Biochemist: A lone cysteine sits among the strand residues of this site on a Cupin 2 conserved barrel domain-containing protein.

The target is: MTMISKDRDVAFHRKGWGYEKLMANSELYCGKLLVVETGLRCSIHFHKLKDETFYIQDGCIIMRVWEDDSHGWPTGPMVFLEEFPNIEHGSEFLMEKGDRLVIPPNTPHQFIGVDAQSTIIEISTQHFEDDSYRIQKGD

The starting minibinder, 65 residues long, is: SEEEKKRKEKAYKKLKNKSYKKLKKQQKILKEALEFVEKHGQNPKLARNIKLVLEVIKELMEEKQ

This is the structural model for those sequences.
Amino acid sequence: MTMISKDRDVAFHRKGWGYEKLMANSELYCGKLLVVETGLRCSIHFHKLKDETFYIQDGCIIMRVWEDDSHGWPTGPMVFLEEFPNIEHGSEFLMEKGDRLVIPPNTPHQFIGVDAQSTIIEISTQHFEDDSYRIQKGD
Amino acid sequence: SEEEKKRKEKAYKKLKNKSYKKLKKQQKILKEALEFVEKHGQNPKLARNIKLVLEVIKELMEEKQ
């Protein structure tokens, strides 16, 4: 069934680093618009189910990614940071307008706003609210 | 230049209502980002854009002290 949704009716979530809009979330796919303020960061987190691609529509970010899981990642949101002293040892990717990066499941990551404002399109499999595992709180 | 002036005006609009504490955090993160960008030496325009934002943050922090 074809439906129109007005911008004012789109699910909107204010974050410490900016905001996100949930453009689509079905059993087949999810799309989010992420607007990131300069010098602010989302949480360091991973998903067990979601497979996602970040596309930079405008601005610039640094994406931090932790692909080495030989030490195990925390399994819950109550992980104390002192138990993971090397959390800063990740790969950093400079992403500019037009760049994209795939983040498969079980891959901790964090984006950091670099330009005055940055706009990211997140393309992914279905989003579930209980599929986010926070390792470190963001801004 | 006109482009740089527009970038500073955009940054000022986004940052003018931030607290001193918030601006100081953003400043630290952007200084680290600038070091990363300059270490890789491949994006002088981005490095300049970060410096422009840092200039705005410095001016705003001075205004709020």
């Amino acid at each position: 069934m074809t439906m129109i949704s007005k911008d004012r009716d789109v699910a909107f979530h204010r974050k410490g680093w900016g905001y996100e809009k949930l453009m689509a979330n079905s059993e087949l796919y999810c799309g989010k618009l992420l607007v990131v303020e300069t010098g602010l960061r989302c949480s360091i987190h991973f998903h067990k189910l979601k497979d996602e691609t970040f596309y930079i529509q405008d601005g610039c970010i640094i994406m931090r990614v932790w692909e080495d899981d030989s030490h195990g990642w925390p399994t819950g949101p109550m992980v104390f940071l002192e138990e993971f002293p090397n959390i800063e040892h990740g790969s950093e990717f400079l992403m500019e307008k037009g760049d994209r990066l795939v983040i498969p499941p079980n891959t901790p990551h964090q984006f950091i706003g670099v330009d005055a404002q940055s706009t990211i399109i997140e393309i992914s499999t279905q989003h579930f609210e209980d599929d986010s595992y926070r390792i470190q709180k963001g801004d | 230049s006109e482009e740089e002036k527009k970038r500073k005006e955009k940054a000022y609009k986004k940052l003018k209502n931030k607290s001193y504490k918030k601006l100081k955090k953003q400043q630290k993160i952007l200084k680290e980002a600038l070091e990363f960008v300059e270490k890789h030496g491949q994006n002088p325009k981005l490095a300049r854009n970060i410096k422009l934002v840092l200039e705005v943050i410095k001016e705003l922090m001075e205004e709020k002290q």

How do they meet?

Structural biologist: All structures and binding outcomes here come from computation, not measurement. The binder's first helix lies by the target's T38, D115 and Q117. Its second runs along the target loop holding G39, L40 and R41, and its third covers that cysteine, C60, along with target L94 and V114.

Biochemist: What does L15I/L46E do in the first trial?

Structural biologist: It ranks worse, so the start remains the working design. Binder L15 originally rests on target T38, and binder L46 on target C60 and L94. The variant has no reliable pose. A charge against that nonpolar patch may be costly, but the two mutations aren't separated.

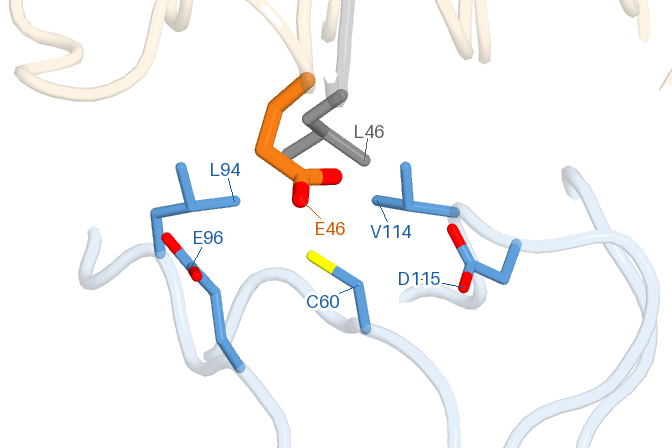
L46E near target C60, L94, E96, V114 and D115, with the old side chain gray, the new one orange and target residues blue. The close-ups each come from a single predicted structure, whose polar contacts are dashed; the text follows the consensus of the predictions, so the two can differ.

Biochemist: And I50L, in the third helix?

Structural biologist: It is predicted to bind far worse and is dropped. The isoleucine sits against target V114, while the leucine variant can't be placed with confidence. Only the side chain's branching changes, so shape may matter in this starting context.

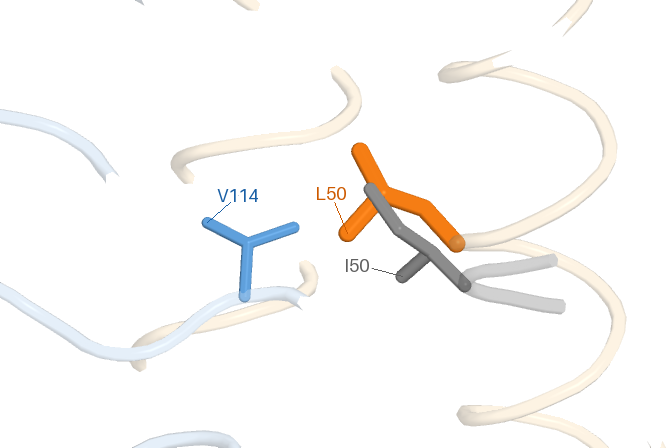
I50L beside target V114.

Biochemist: What about I29T, in the second helix?

Structural biologist: That ranks far better and becomes the working design. Isoleucine lies against target G39 and R41. Threonine keeps the G39 contact and hydrogen-bonds to R41. It is similarly branched but carries a hydroxyl, which probably makes it a better neighbor for a polar arginine.

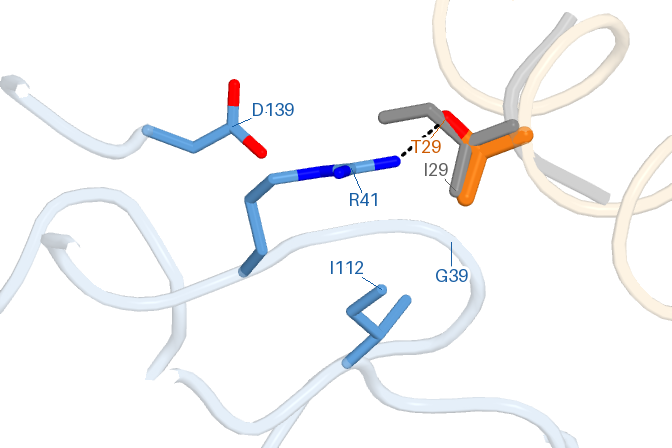
I29T with target G39, R41, I112 and D139.

Biochemist: How does F36R/N49I fare?

Structural biologist: It ranks about the same and isn't kept. In the second helix, F36 touches target I62 and E92; arginine forms a salt bridge with E92 but approaches the target's positive R64. In the third, N49 has no stable partner, whereas isoleucine reaches target C60, L94 and V114. The binder also shifts, gaining a salt bridge from its K22 to target E37 while its L30 leaves target T38 and V114. Gains and losses may cancel.

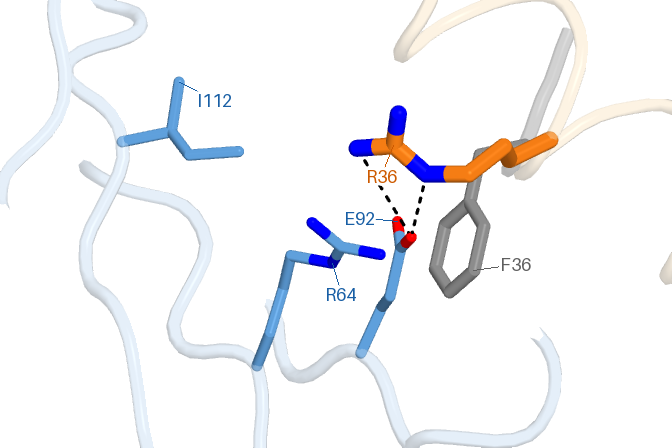
F36R near target R64, E92 and I112, with the old binder laid onto the new pose.

Biochemist: And A11V/F36R?

Structural biologist: This pair ranks worse, so the working design stays. In the first helix, A11 only grazes target A116, and valine makes fuller contact. Binder R36 again meets both E92 and R64 on the target. The pose moves: binder K45 pairs with target E96, but binder L30 loses the same contacts as before and binder L46 leaves target C60. That lost packing could outweigh the gains.

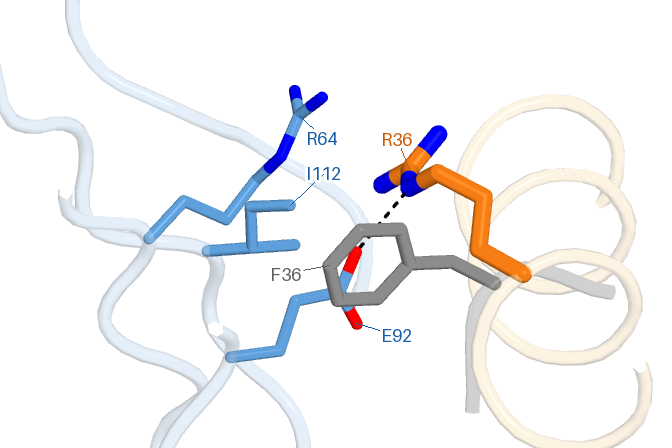
F36R with target R64, E92 and I112, the old binder superimposed on the new pose.

Biochemist: What happens with A11V/N49I?

Structural biologist: It is predicted to bind better, and both mutations carry forward. Binder V11 settles against target A116 and binder I49 against target L94, where alanine and asparagine offer little. As the pose shifts, binder K14, K22 and K25 gain contacts, while binder L30 and F36 lose some. Added nonpolar contact plausibly helps, though neither mutation can take the credit alone.

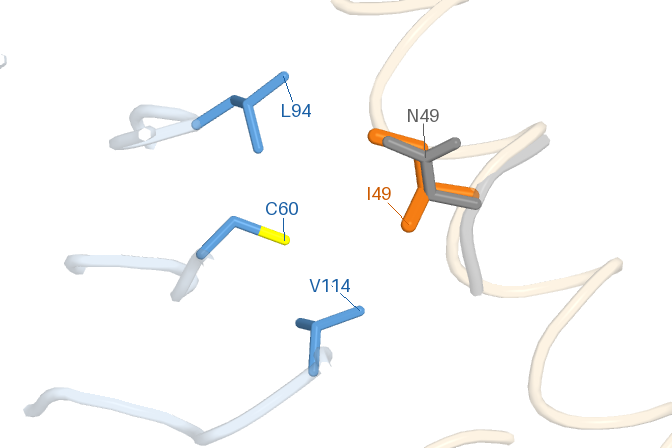
N49I near target C60, L94 and V114, with the old binder laid onto the new pose.

Biochemist: Then how does F36R/I50L compare?

Structural biologist: It ranks better and is the new working design. Binder F36 now lies against target R64 and E92; arginine keeps both contacts and adds a salt bridge to E92, despite the like charge on R64. Binder I50 touches target I62, and leucine spans both I62 and V114. Some contacts go, including the bridge from binder K22 to target E37. Since I50L ranks far worse in the starting design, its effect seems to depend on the surrounding sequence and pose.

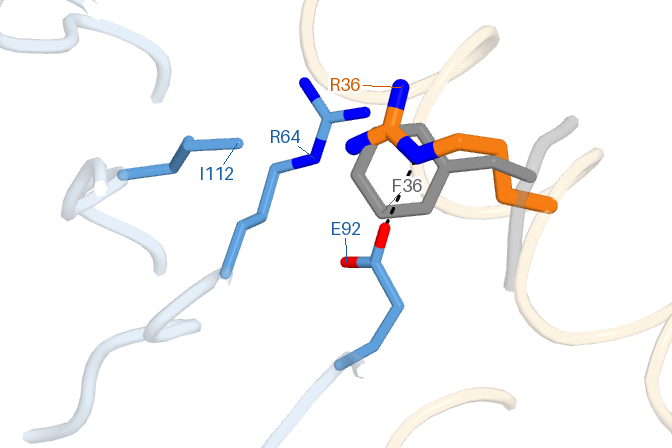
F36R beside target R64, E92 and I112.

Biochemist: What comes of R36Y/E59K?

Structural biologist: Predicted binding is worse, and neither is kept. Tyrosine still touches target E92 and hydrogen-bonds to the backbone of target G90, but gives up the salt bridge. Binder position 59, in the third helix, has no lasting contact either way. The lost bridge is a possible cause, but the charge reversal can't be excluded.

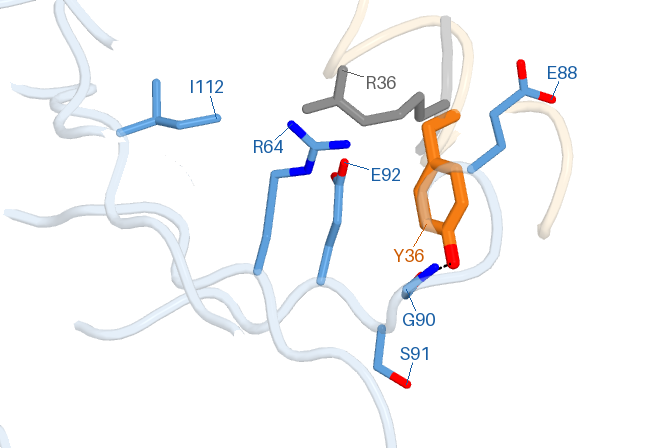
R36Y among target R64, E88, G90, S91, E92 and I112.

Biochemist: And the trial with R36E/K45L?

Structural biologist: It ranks far worse and is discarded. Glutamate touches target H89 but puts a negative charge near target E92, replacing attraction with likely repulsion. In the third helix, leucine keeps K45's contact with target L94 but can't bridge to target E96. Binder I49 also leaves L94. Together, these suggest that the acidic strand residues prefer positive partners.

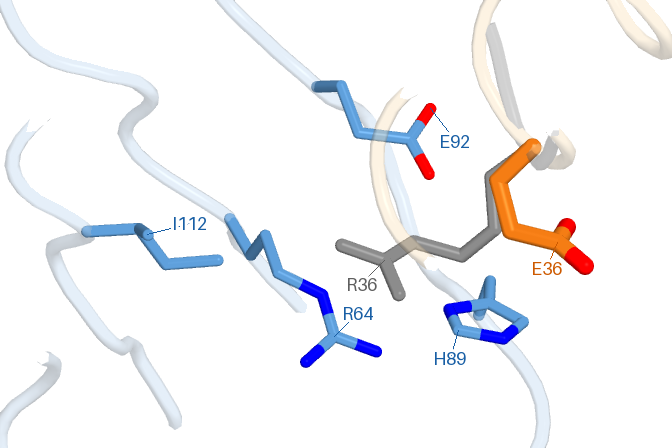
R36E with target R64, H89, E92 and I112.

Biochemist: What does R36F do alone?

Structural biologist: The reversion ranks worse, so arginine stays. Phenylalanine touches target E92 without a salt bridge and loses the contact with target R64. Binder T29 and E32 gain contacts with target R41, apparently not enough to compensate. This isolates arginine as preferable to phenylalanine in this background, perhaps through its charge.

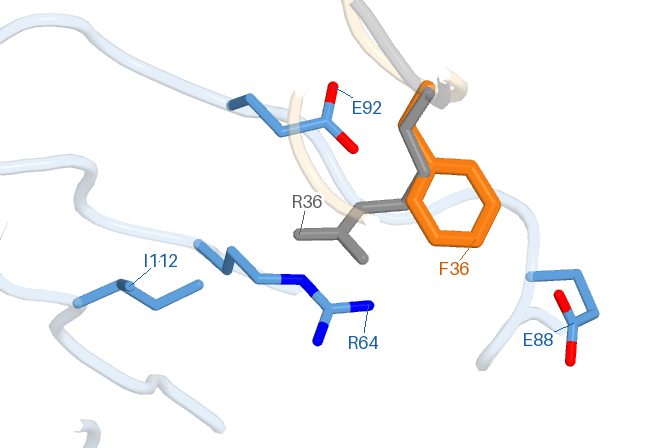
R36F near target R64, E88, E92 and I112.

Biochemist: How about K14L, in the first helix?

Structural biologist: It is predicted to bind worse and is set aside. Lysine lies along target E37 and A116 and hydrogen-bonds to target Q117. Leucine retains only A116, so lysine's reach and polar tip probably both contribute.

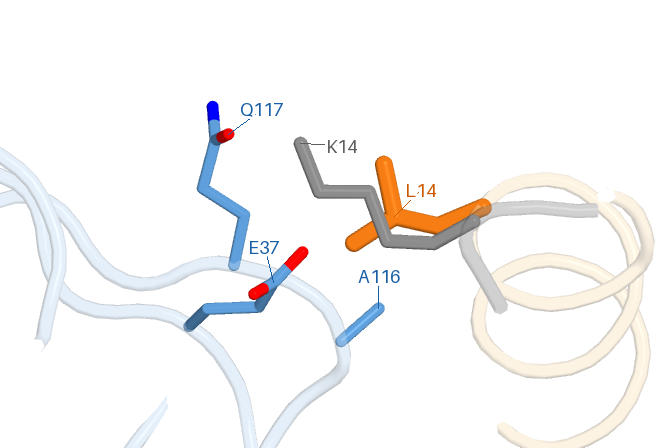
K14L beside target E37, A116 and Q117.

Biochemist: Where does R36G/L46A land?

Structural biologist: About level with the working design, which stays. Glycine hardly reaches target E92, and alanine keeps target L94 but loses leucine's contact with target I62. Meanwhile, salt bridges appear from binder E32 to target R41 and from binder K39 to target E88. These may compensate, so the arginine isn't indispensable.

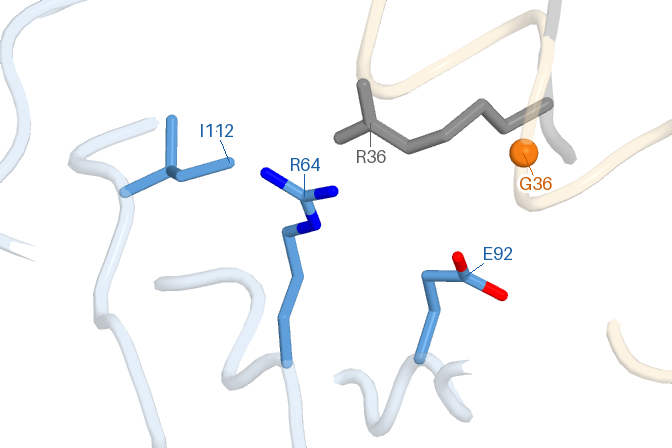
R36G with target R64, E92 and I112.

Biochemist: What is the result for K25Y/L50M?

Structural biologist: It ranks worse and isn't adopted. In the second helix, K25 forms a salt bridge with target D139; tyrosine instead hydrogen-bonds to D139 and target R41 and leans on target L40. Methionine keeps leucine's target partners, I62 and V114. Among other rearrangements, binder I49 leaves target L94. The new hydrogen bonds may not repay the lost charge pair, but the contacts don't settle the cause.

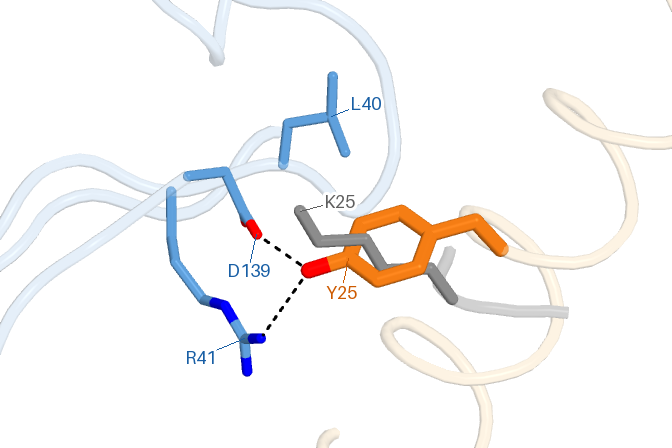
K25Y near target L40, R41 and D139.

Biochemist: And R7N/L50F?

Structural biologist: That ranks far worse, leaving the working design unchanged. Binder R7, in the first helix, bridges to target D115, and binder L50 fits against target I62 and V114. The variant yields no trustworthy pose, so I can only infer that losing the charge, adding a bulky ring, or both disrupt the fit.

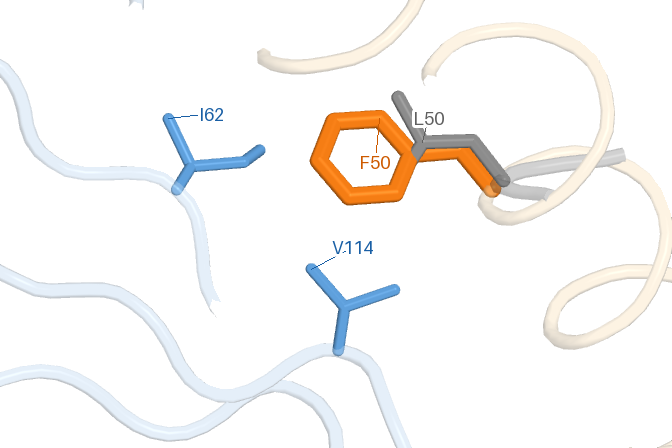
L50F by target I62 and V114, with the variant laid onto the earlier design's pose.

Biochemist: What about I49M/L50R?

Structural biologist: It is predicted to bind far worse, and both are dropped. Methionine trades isoleucine's contact with target L94 for target C60 and D115. Arginine leaves target I62 and V114 and finds no stable partner, probably because that nonpolar surface suits a charge poorly. The bridge from binder R7 to target D115 also disappears.

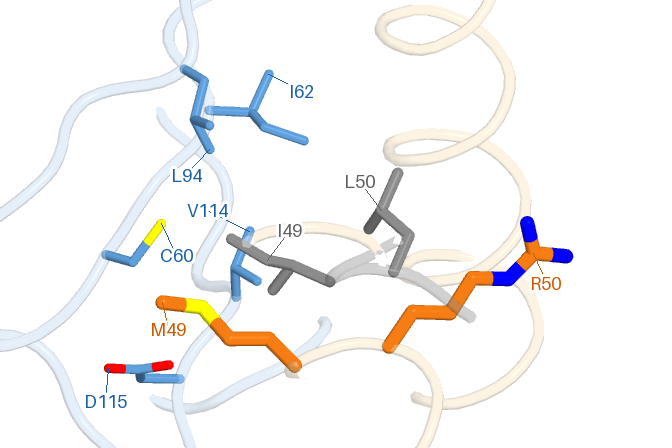
I49M/L50R among target C60, I62, L94, V114 and D115.

Biochemist: How does K14V/L46V do?

Structural biologist: It ranks far worse and isn't carried forward. Binder V14 only brushes target A116, losing lysine's contacts with target E37 and Q117. Binder V46 holds target L94 but not I62, and the neighboring binder K45, I49 and L50 lose packing too. Valine is short and less suited to helices, which may matter. L46A is tolerated in another pairing, though, so shortening position 46 isn't a sufficient explanation.

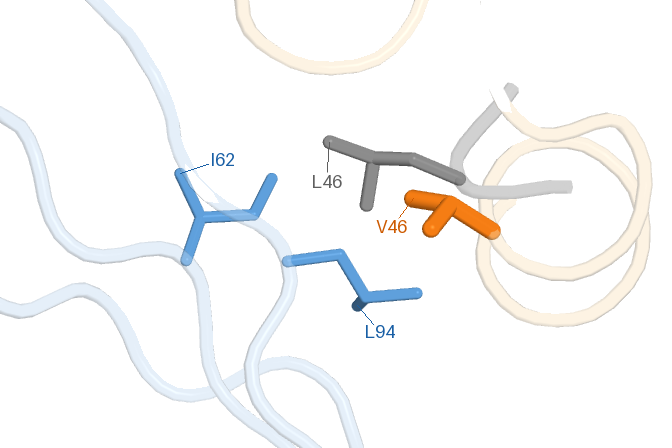
L46V beside target I62 and L94.

Biochemist: Which design is best overall?

Structural biologist: The one carrying A11V/I29T/F36R/N49I/I50L. It ranks far better than the start, and its interface is predicted with confidence.

Its sequence is: SEEEKKRKEKVYKKLKNKSYKKLKKQQKTLKEALERVEKHGQNPKLARILKLVLEVIKELMEEKQ

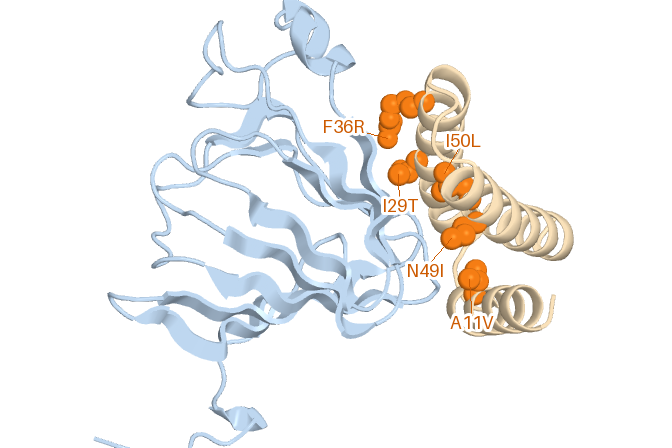
The whole final complex, with the target pale blue, the binder pale orange and side chains that differ from the start as orange spheres.

Biochemist: So what does this target want from a binder?

Structural biologist: The predictions favor a nonpolar center with polar partners around it. Binder L46, I49 and L50 supply aliphatic side chains for target I62, L94 and V114, while binder V11 and L15 cover target A116 and T38. The clearest single gain is a small polar threonine at binder position 29, beside target G39 and R41.

Long positive side chains suit the edges. Single mutations support binder K14 near target E37 and Q117, and, in the final background, binder R36 near target E92. Binder R7, K25 and K45 pair with target D115, D139 and E96 respectively, though their support comes only from double mutations.

The predictions argue against acidic residues at binder positions 36 and 46 and against a ring or a charge at 50, again from paired mutations, and against shorter nonpolar residues at 14. Positions 36 and 50 are best judged in context, because the same mutation can rank differently as the rest of the binder changes.